# Fitting a minibinder to an S4 domain protein

How can a helical binder cover a greasy patch while satisfying the charges and backbone groups around it? This is the problem posed by an RNA-binding S4 domain-containing protein from Erythrobacteraceae, whose site combines nonpolar strand residues with polar loops.

Target sequence: MRIDRLLCHLRFVRTRSAACKLVDAGHIRRNGERVTRCSRDVQPGDILTLPLDQAVRLVEITALPTRRGAPRDAQACYRELDPQGQTAIAAPDTPVPAHITRGMPHP

Starting minibinder, 83 residues: DIFNIVNISDRMLEKVKAAVHNSRVAQKYLNIAKDLLYYLRLYLREYKASKNKDERIIRRAERLIRLYEYYIRKLKEEIRRMQ

A model of the two together, with the target as the first chain:
Amino acid sequence: MRIDRLLCHLRFVRTRSAACKLVDAGHIRRNGERVTRCSRDVQPGDILTLPLDQAVRLVEITALPTRRGAPRDAQACYRELDPQGQTAIAAPDTPVPAHITRGMPHP
Amino acid sequence: DIFNIVNISDRMLEKVKAAVHNSRVAQKYLNIAKDLLYYLRLYLREYKASKNKDERIIRRAERLIRLYEYYIRKLKEEIRRMQ
């Protein structure tokens, strides 16, 4: 599944456009590597590290959601690898933090 | 932010260490460690450019960077041995 659809369906962002902006900021990582394209294919078993406004999220994808469903449906498709860092299930969808987009290194 | 990534990296460190001796999960934790090292370096650089810096968090982040570099090397060695 394309990463931009996946991030939207999992409720990490509200829209595919917001997902693409997050990817284009260049700070999403997949399986130890930088994600550079919104079309990057993500499969079950992949580990995503997401620099969201409230916190970096470290998630393992366990299923691919076919649509943007309820928050419970989204949460059934991934597992938090640092659950102590997760404070709320209903954490708001957030755009790329402004400080993440400044002076970015190229890996 | 730097405080968030330092806390995540501290919490994950024992799992990263244990993975050096557990070939079943070594690749998984190599990937995790590489991702956390990326954010440690990124956020430390940004923090050093800011005002009113707390040297304690800088030292903690620099120590974590060295530890993650070490365990990434060890994980790569473990993965090579399995081939």

All structures and outcomes here are computed predictions, not measurements. Each round alters the parent, the best design so far, which stays in place unless a variant beats it. Residues belong to the binder unless marked as the target's.

## Round 1: M12V, D35A, Y38L, Y39T

Q: M12 touches target L58, D35 pairs with target R29, and both tyrosines hydrogen-bond to target H27. What do smaller residues do?

A: The variant ranks far worse, with no reliable placement on the target. Losing several polar contacts together is a plausible cause.

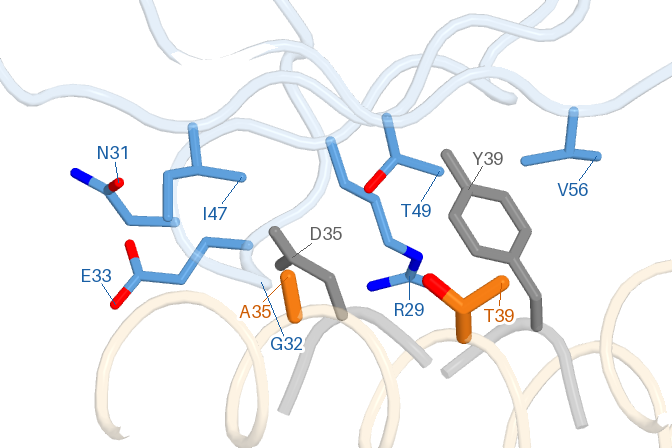
Y39T and D35A near target R29, T49 and V56, with old side chains gray, new ones orange and target residues blue. The close-ups each come from a single predicted structure, whose polar contacts are dashed; some don't hold up in repeat predictions, and the text doesn't count them.

## Round 2: K28R, Y39D, Y43F, E46Q

Q: K28 pairs with target E60, Y39 and Y43 touch target V56, and E46 has no steady partner. How does this set fare?

A: It falls far behind in the prediction and cannot be docked confidently. Placing the charge of D39 beside nonpolar target residues may be costly.

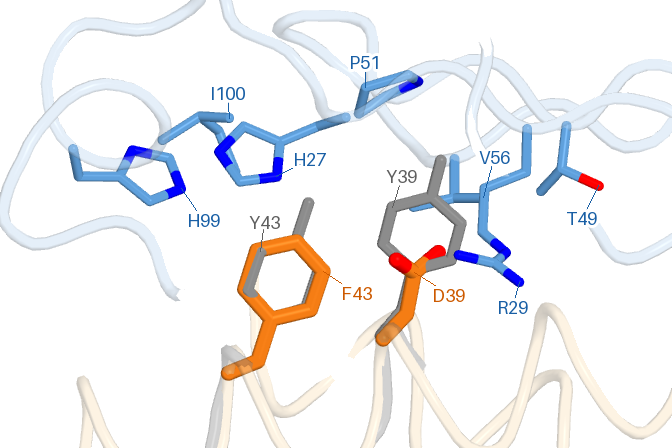
Y39D and Y43F, overlaid on the parent's pose, near target H27, P51 and V56.

## Round 3: R11Y, Y38Q, Y43F, R45L

Q: R11 forms a salt bridge with target D82, Y38 hydrogen-bonds to target G26 and H27, and Y43 touches target V56. R45 is free. What follows?

A: The modelled interaction gets weaker. The binder shifts, Y11 hydrogen-bonds to target R79, and Q38 only grazes target R29. These contacts apparently fail to replace those lost.

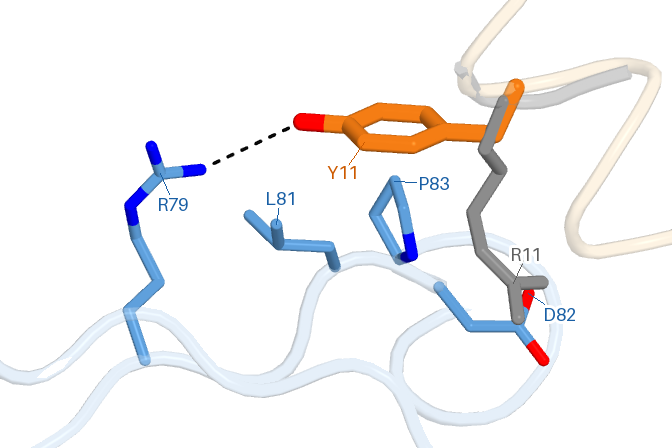
R11Y near target R79, L81 and D82, with the parent overlaid on the new pose.

## Round 4: D35A, E46K

Q: D35 pairs with target R29 and hydrogen-bonds to target G32 and T49, while E46 lacks a partner. What happens without the two acids?

A: The modelled interface deteriorates sharply. A35 still touches the target but cannot make those polar bonds. Since K46 has no steady contact, the missing carboxylate at 35 is the likelier cause.

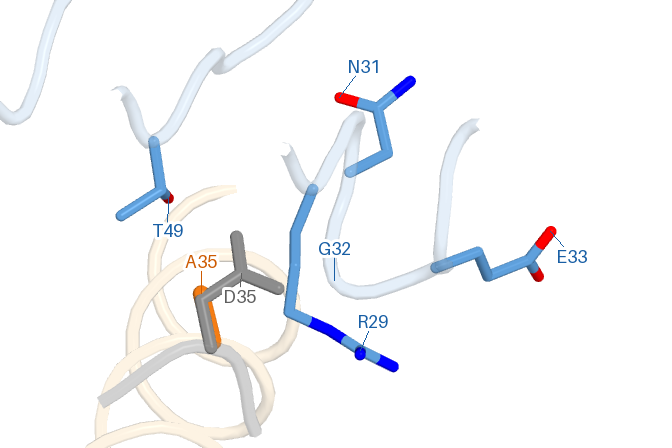
D35A beside target R29, G32 and T49.

## Round 5: I8K, K28H, Y43W, R45W

Q: I8 and Y43 touch target V56, K28 pairs with target E60, and R45 is unengaged. How does the variant rank?

A: It ranks far worse, and its position is uncertain. Added charge at 8, a lost salt bridge or tryptophan's bulk could each contribute.

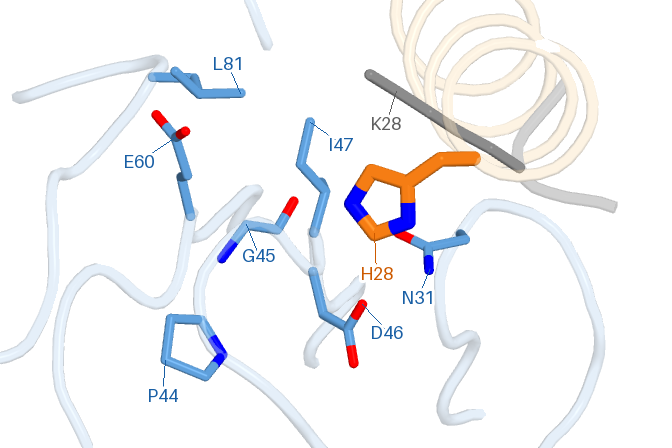
K28H near target I47 and E60.

## Round 6: K28L, N31Q, I32V, Y39L

Q: K28 pairs with target E60, N31 touches target N31, I32 touches target I47, and Y39 hydrogen-bonds to the backbone of target H27 and T49. What is predicted?

A: The changes are expected to reduce affinity. L28 loses the salt bridge, V32 moves to target L58, and L39 makes only faint contact. No single loss can be assigned the blame.

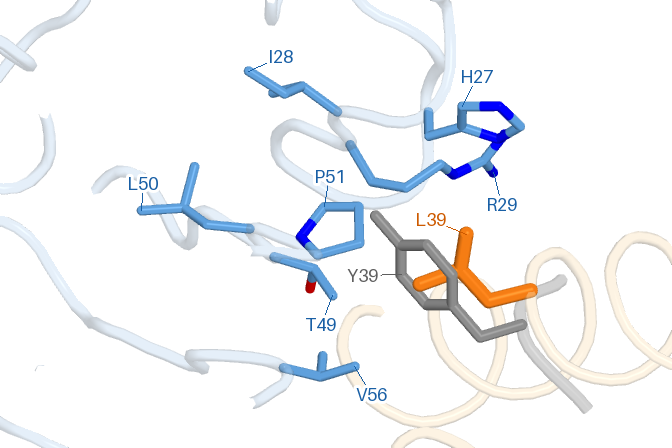
Y39L near target H27, T49 and V56.

## Round 7: D1S, I8M

Q: D1 has no steady partner, and I8 rests against target V56 and D82. How do serine and methionine compare?

A: The variant ranks better and becomes the parent. M8 keeps both contacts and, along with I32, reaches target L58. Flexible methionine probably covers the nonpolar strand more fully, though D1S may contribute.

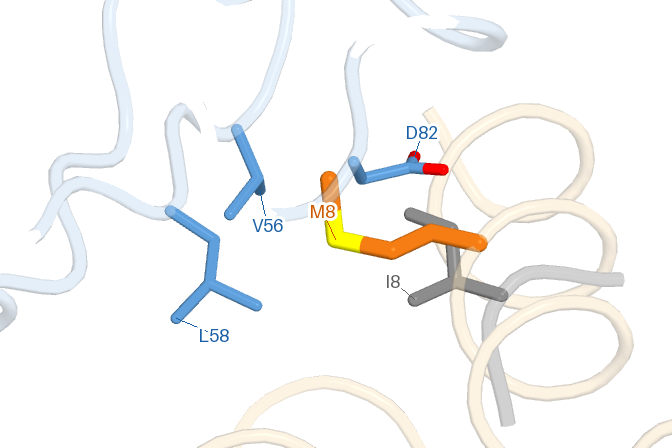
I8M beside target V56, L58 and D82.

## Round 8: K28Y, N31Y

Q: K28 pairs with target E60, and N31 contacts target N31 and G32. What do two tyrosines bring?

A: The prediction is about level. Y28 hydrogen-bonds to target E60 and R79, and Y31 reaches target I47, perhaps offsetting the lost salt bridge.

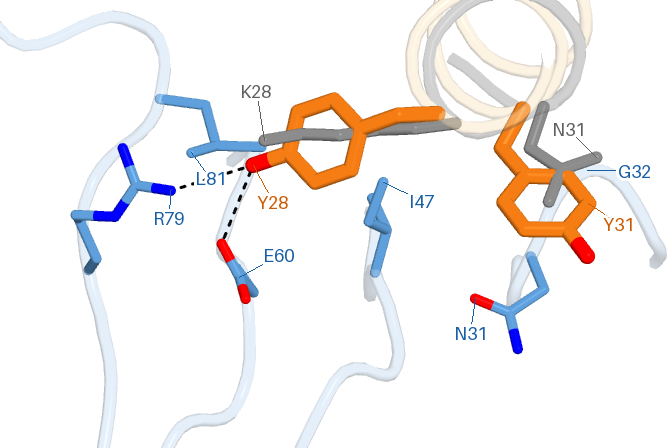
K28Y and N31Y near target I47, E60 and R79.

## Round 9: K34R, E46Q

Q: K34 lies against target G32, while E46 sits outside the interface. Do these changes matter?

A: The ranking hardly moves. R34 merely brushes the target loop and Q46 stays unengaged, suggesting that both are peripheral.

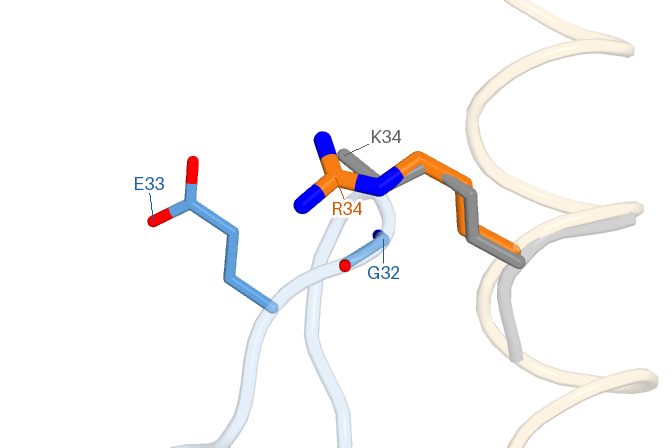
K34R beside target G32 and E33.

## Round 10: S1F, N31L, Y43V, S50M

Q: Neither serine has a steady partner, N31 hydrogen-bonds to the backbone of target N31, and Y43 touches target V56. How do four nonpolar replacements fare?

A: They come out behind in the prediction. F1 reaches the target's tail, but L31 loses the hydrogen bond and V43 loses contact. The losses seem to outweigh the gain.

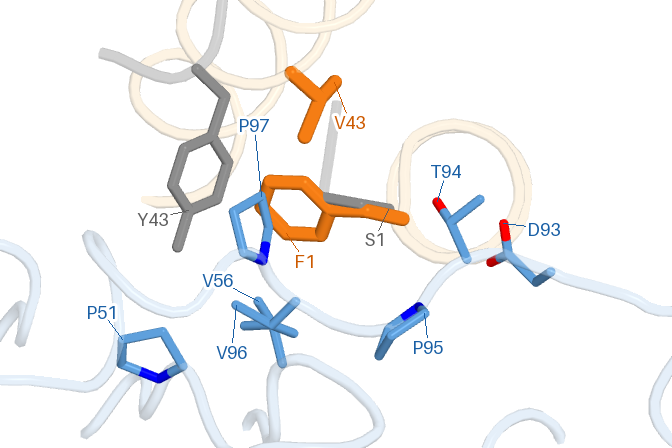
S1F and Y43V with target V56, T94, V96 and P97.

## Round 11: M8K, N31H, Y38D, Y43G

Q: M8 and Y43 touch target V56, N31 bonds to target N31, and Y38 hydrogen-bonds to target H27 and R34. What results?

A: The modelled interaction gets much weaker. K8 and D38 form salt bridges with target D82 and R29 respectively, but the binder shifts and G43 makes no contact. New charge pairs apparently cannot replace the lost packing.

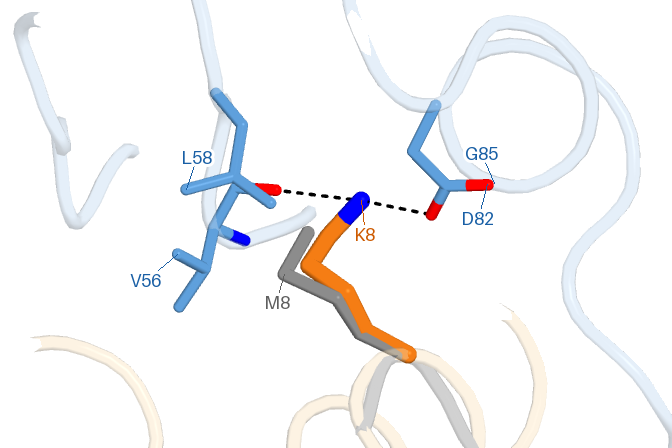
M8K near target V56, L58 and D82, with the parent overlaid on the new pose.

## Round 12: S1Q, K15D, K34M, D35E

Q: S1 is free, K15 grazes target L81, K34 touches target G32, and D35 pairs with target R29. Where does this combination land?

A: It ranks far worse. E35 hydrogen-bonds to the target loop's backbone but lacks the salt bridge. Its extra carbon may misplace the charge, although the other changes could also matter.

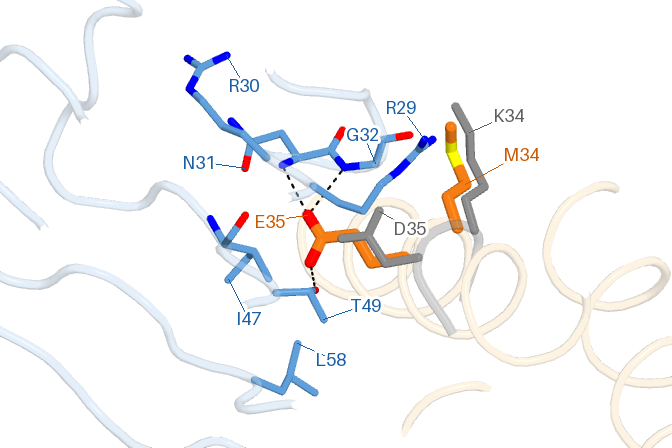
D35E and K34M near target R29, N31 and G32.

## Round 13: N4Q, K28R, Y43F, E46Q

Q: N4 hydrogen-bonds to the backbone of target V56, which Y43 also touches. K28 pairs with target E60, and E46 is free. What do these conservative changes do?

A: The modelled interface improves, and all four carry forward. Q4 adds packing against target V56, while R28 and F43 keep their partners. A few contacts vanish elsewhere, so the source of the gain is unclear.

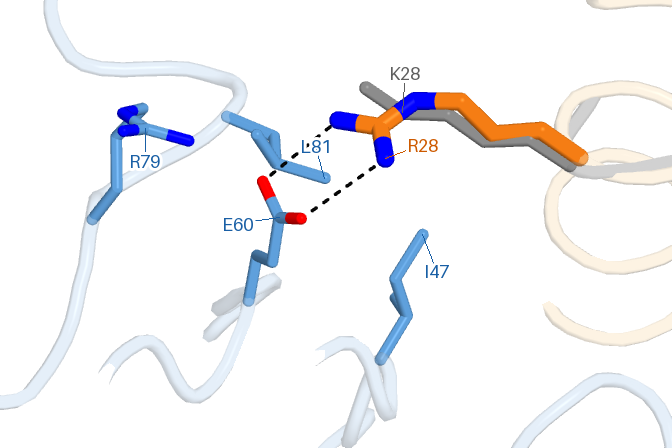
K28R near target I47, E60 and R79.

## Round 14: I32R, F43Y

Q: I32 rests on target I47, and F43 on target V56. What does added polarity do?

A: It is expected to reduce affinity greatly. Y43 keeps its contact, but R32 only skims the nonpolar patch, and M8 and M12 lose target L58. Earlier parents tolerate Y43, so the charge at 32 is the main suspect.

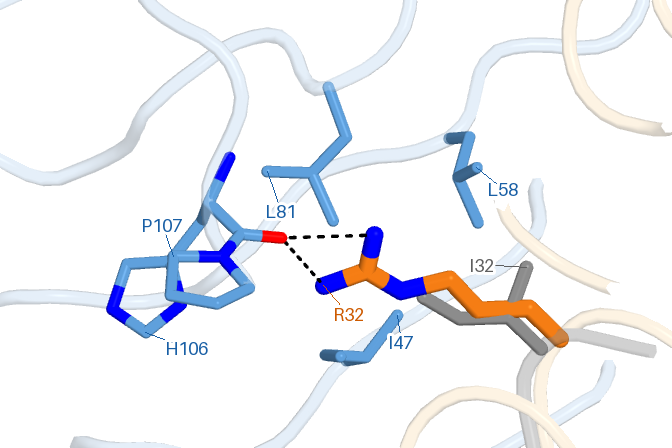
I32R near target I47, L58 and L81.

## Round 15: I5L

Q: I5 touches target V56. How does its isomer compare?

A: It ranks about the same. L5 keeps that contact, suggesting that either branching pattern fits.

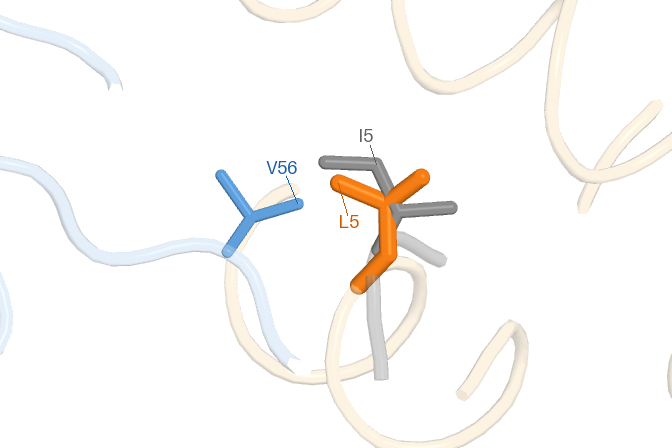
I5L beside target V56.

## Round 16: R11Y, F43Q

Q: R11 pairs with target D82, and F43 covers target V56. What follows from replacing both?

A: The variant comes out far behind in the prediction, without a dependable pose. Removing a salt bridge and a nonpolar contact may loosen both contacting helices.

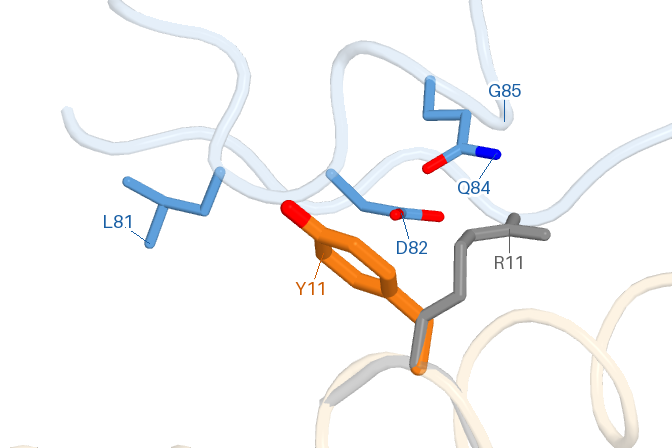
R11Y, overlaid on the parent's pose, near target D82 and Q84.

## Round 17: Y39T

Q: Y39 touches target H27, R29, T49, P51 and V56 and hydrogen-bonds to the target's backbone. What does threonine do on its own?

A: The modelled interaction gets stronger, giving a new parent. T39 touches only target V56, but M8 regains target V56, Y38 settles against target R34, and F43 reaches target P51. Threonine may let its neighbours fit more closely. This suggests that round 1's decline involves its other changes.

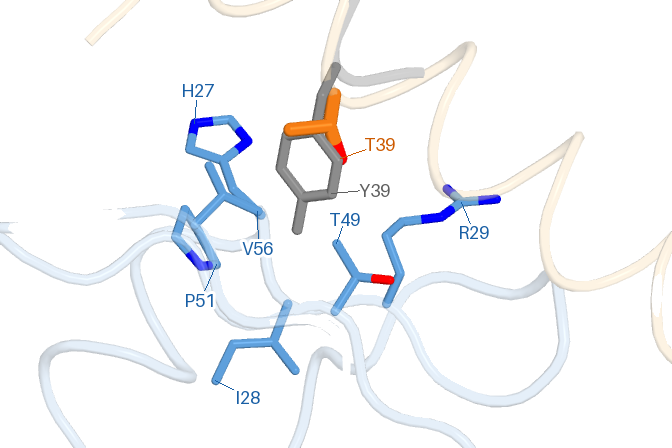
Y39T near target H27, P51 and V56.

## Round 18: N31L, Y38D

Q: N31 touches target N31 and G32. Y38 hydrogen-bonds to target G26, H27 and R34 and lies against target R29. How does this pair fare?

A: The modelled interface deteriorates markedly. D38 pairs with target R29 but loses the tyrosine's other contacts, and L31 loses target G32. As in round 11, an acid seems a poor substitute for the ring.

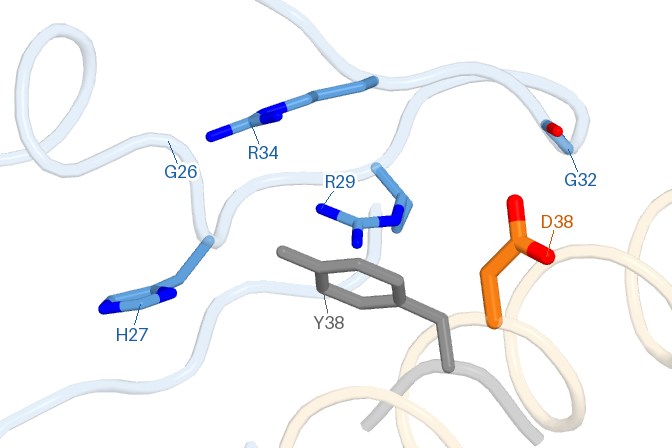
Y38D near target H27, R29 and R34.

## Round 19: K34R, N52H, K74E, E78V

Q: K34 touches target G32, and the other three lie outside the interface. What is the effect?

A: Predicted affinity is essentially unchanged. R34 forms a salt bridge with target E33, perhaps too exposed to water to add much.

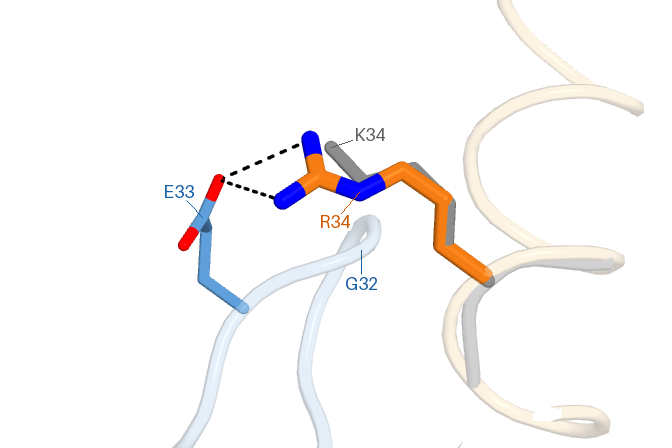
K34R beside target G32 and E33.

## The final design

The best design comes from round 17 and ranks far better than the start, with a confidently predicted interface. It carries D1S, N4Q, I8M, K28R, Y39T, Y43F and E46Q.

Final sequence: SIFQIVNMSDRMLEKVKAAVHNSRVAQRYLNIAKDLLYTLRLFLRQYKASKNKDERIIRRAERLIRLYEYYIRKLKEEIRRMQ

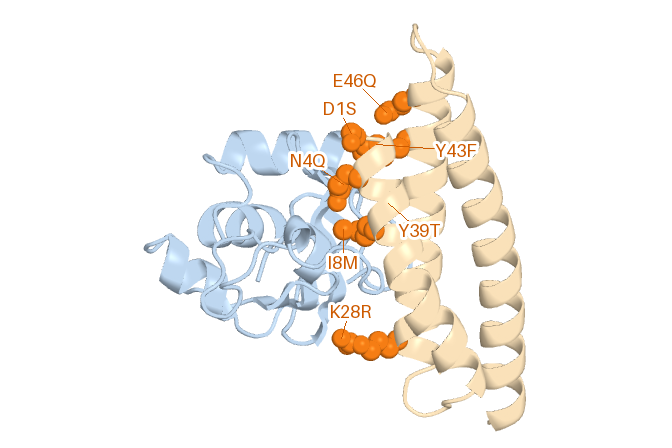
The final complex, with the target pale blue, the binder pale orange and side chains that differ from the start as orange spheres.

## What this target wants

The predictions favor nonpolar cover for the target's strands: M8 and M12 on target L58, I32 on target I47, and F43 on target P51 and V56. Isoleucine or leucine serves at 5, and threonine beats tyrosine at 39, the only gain traced to a single change.

Around that patch, they favor well-placed polar groups: D35 against target R29, Y38 across target H27 and R34, R11 beside target D82, and Q4 at the backbone of target V56. Position 28 suits a side chain that can bond to target E60, while 34 accepts lysine or arginine.

Although the evidence comes from combined changes, the predictions argue against positive charge at 8 or 32, acids at 38 or 39, shortening or lengthening D35, and giving up R11 or the rings at 38 and 43.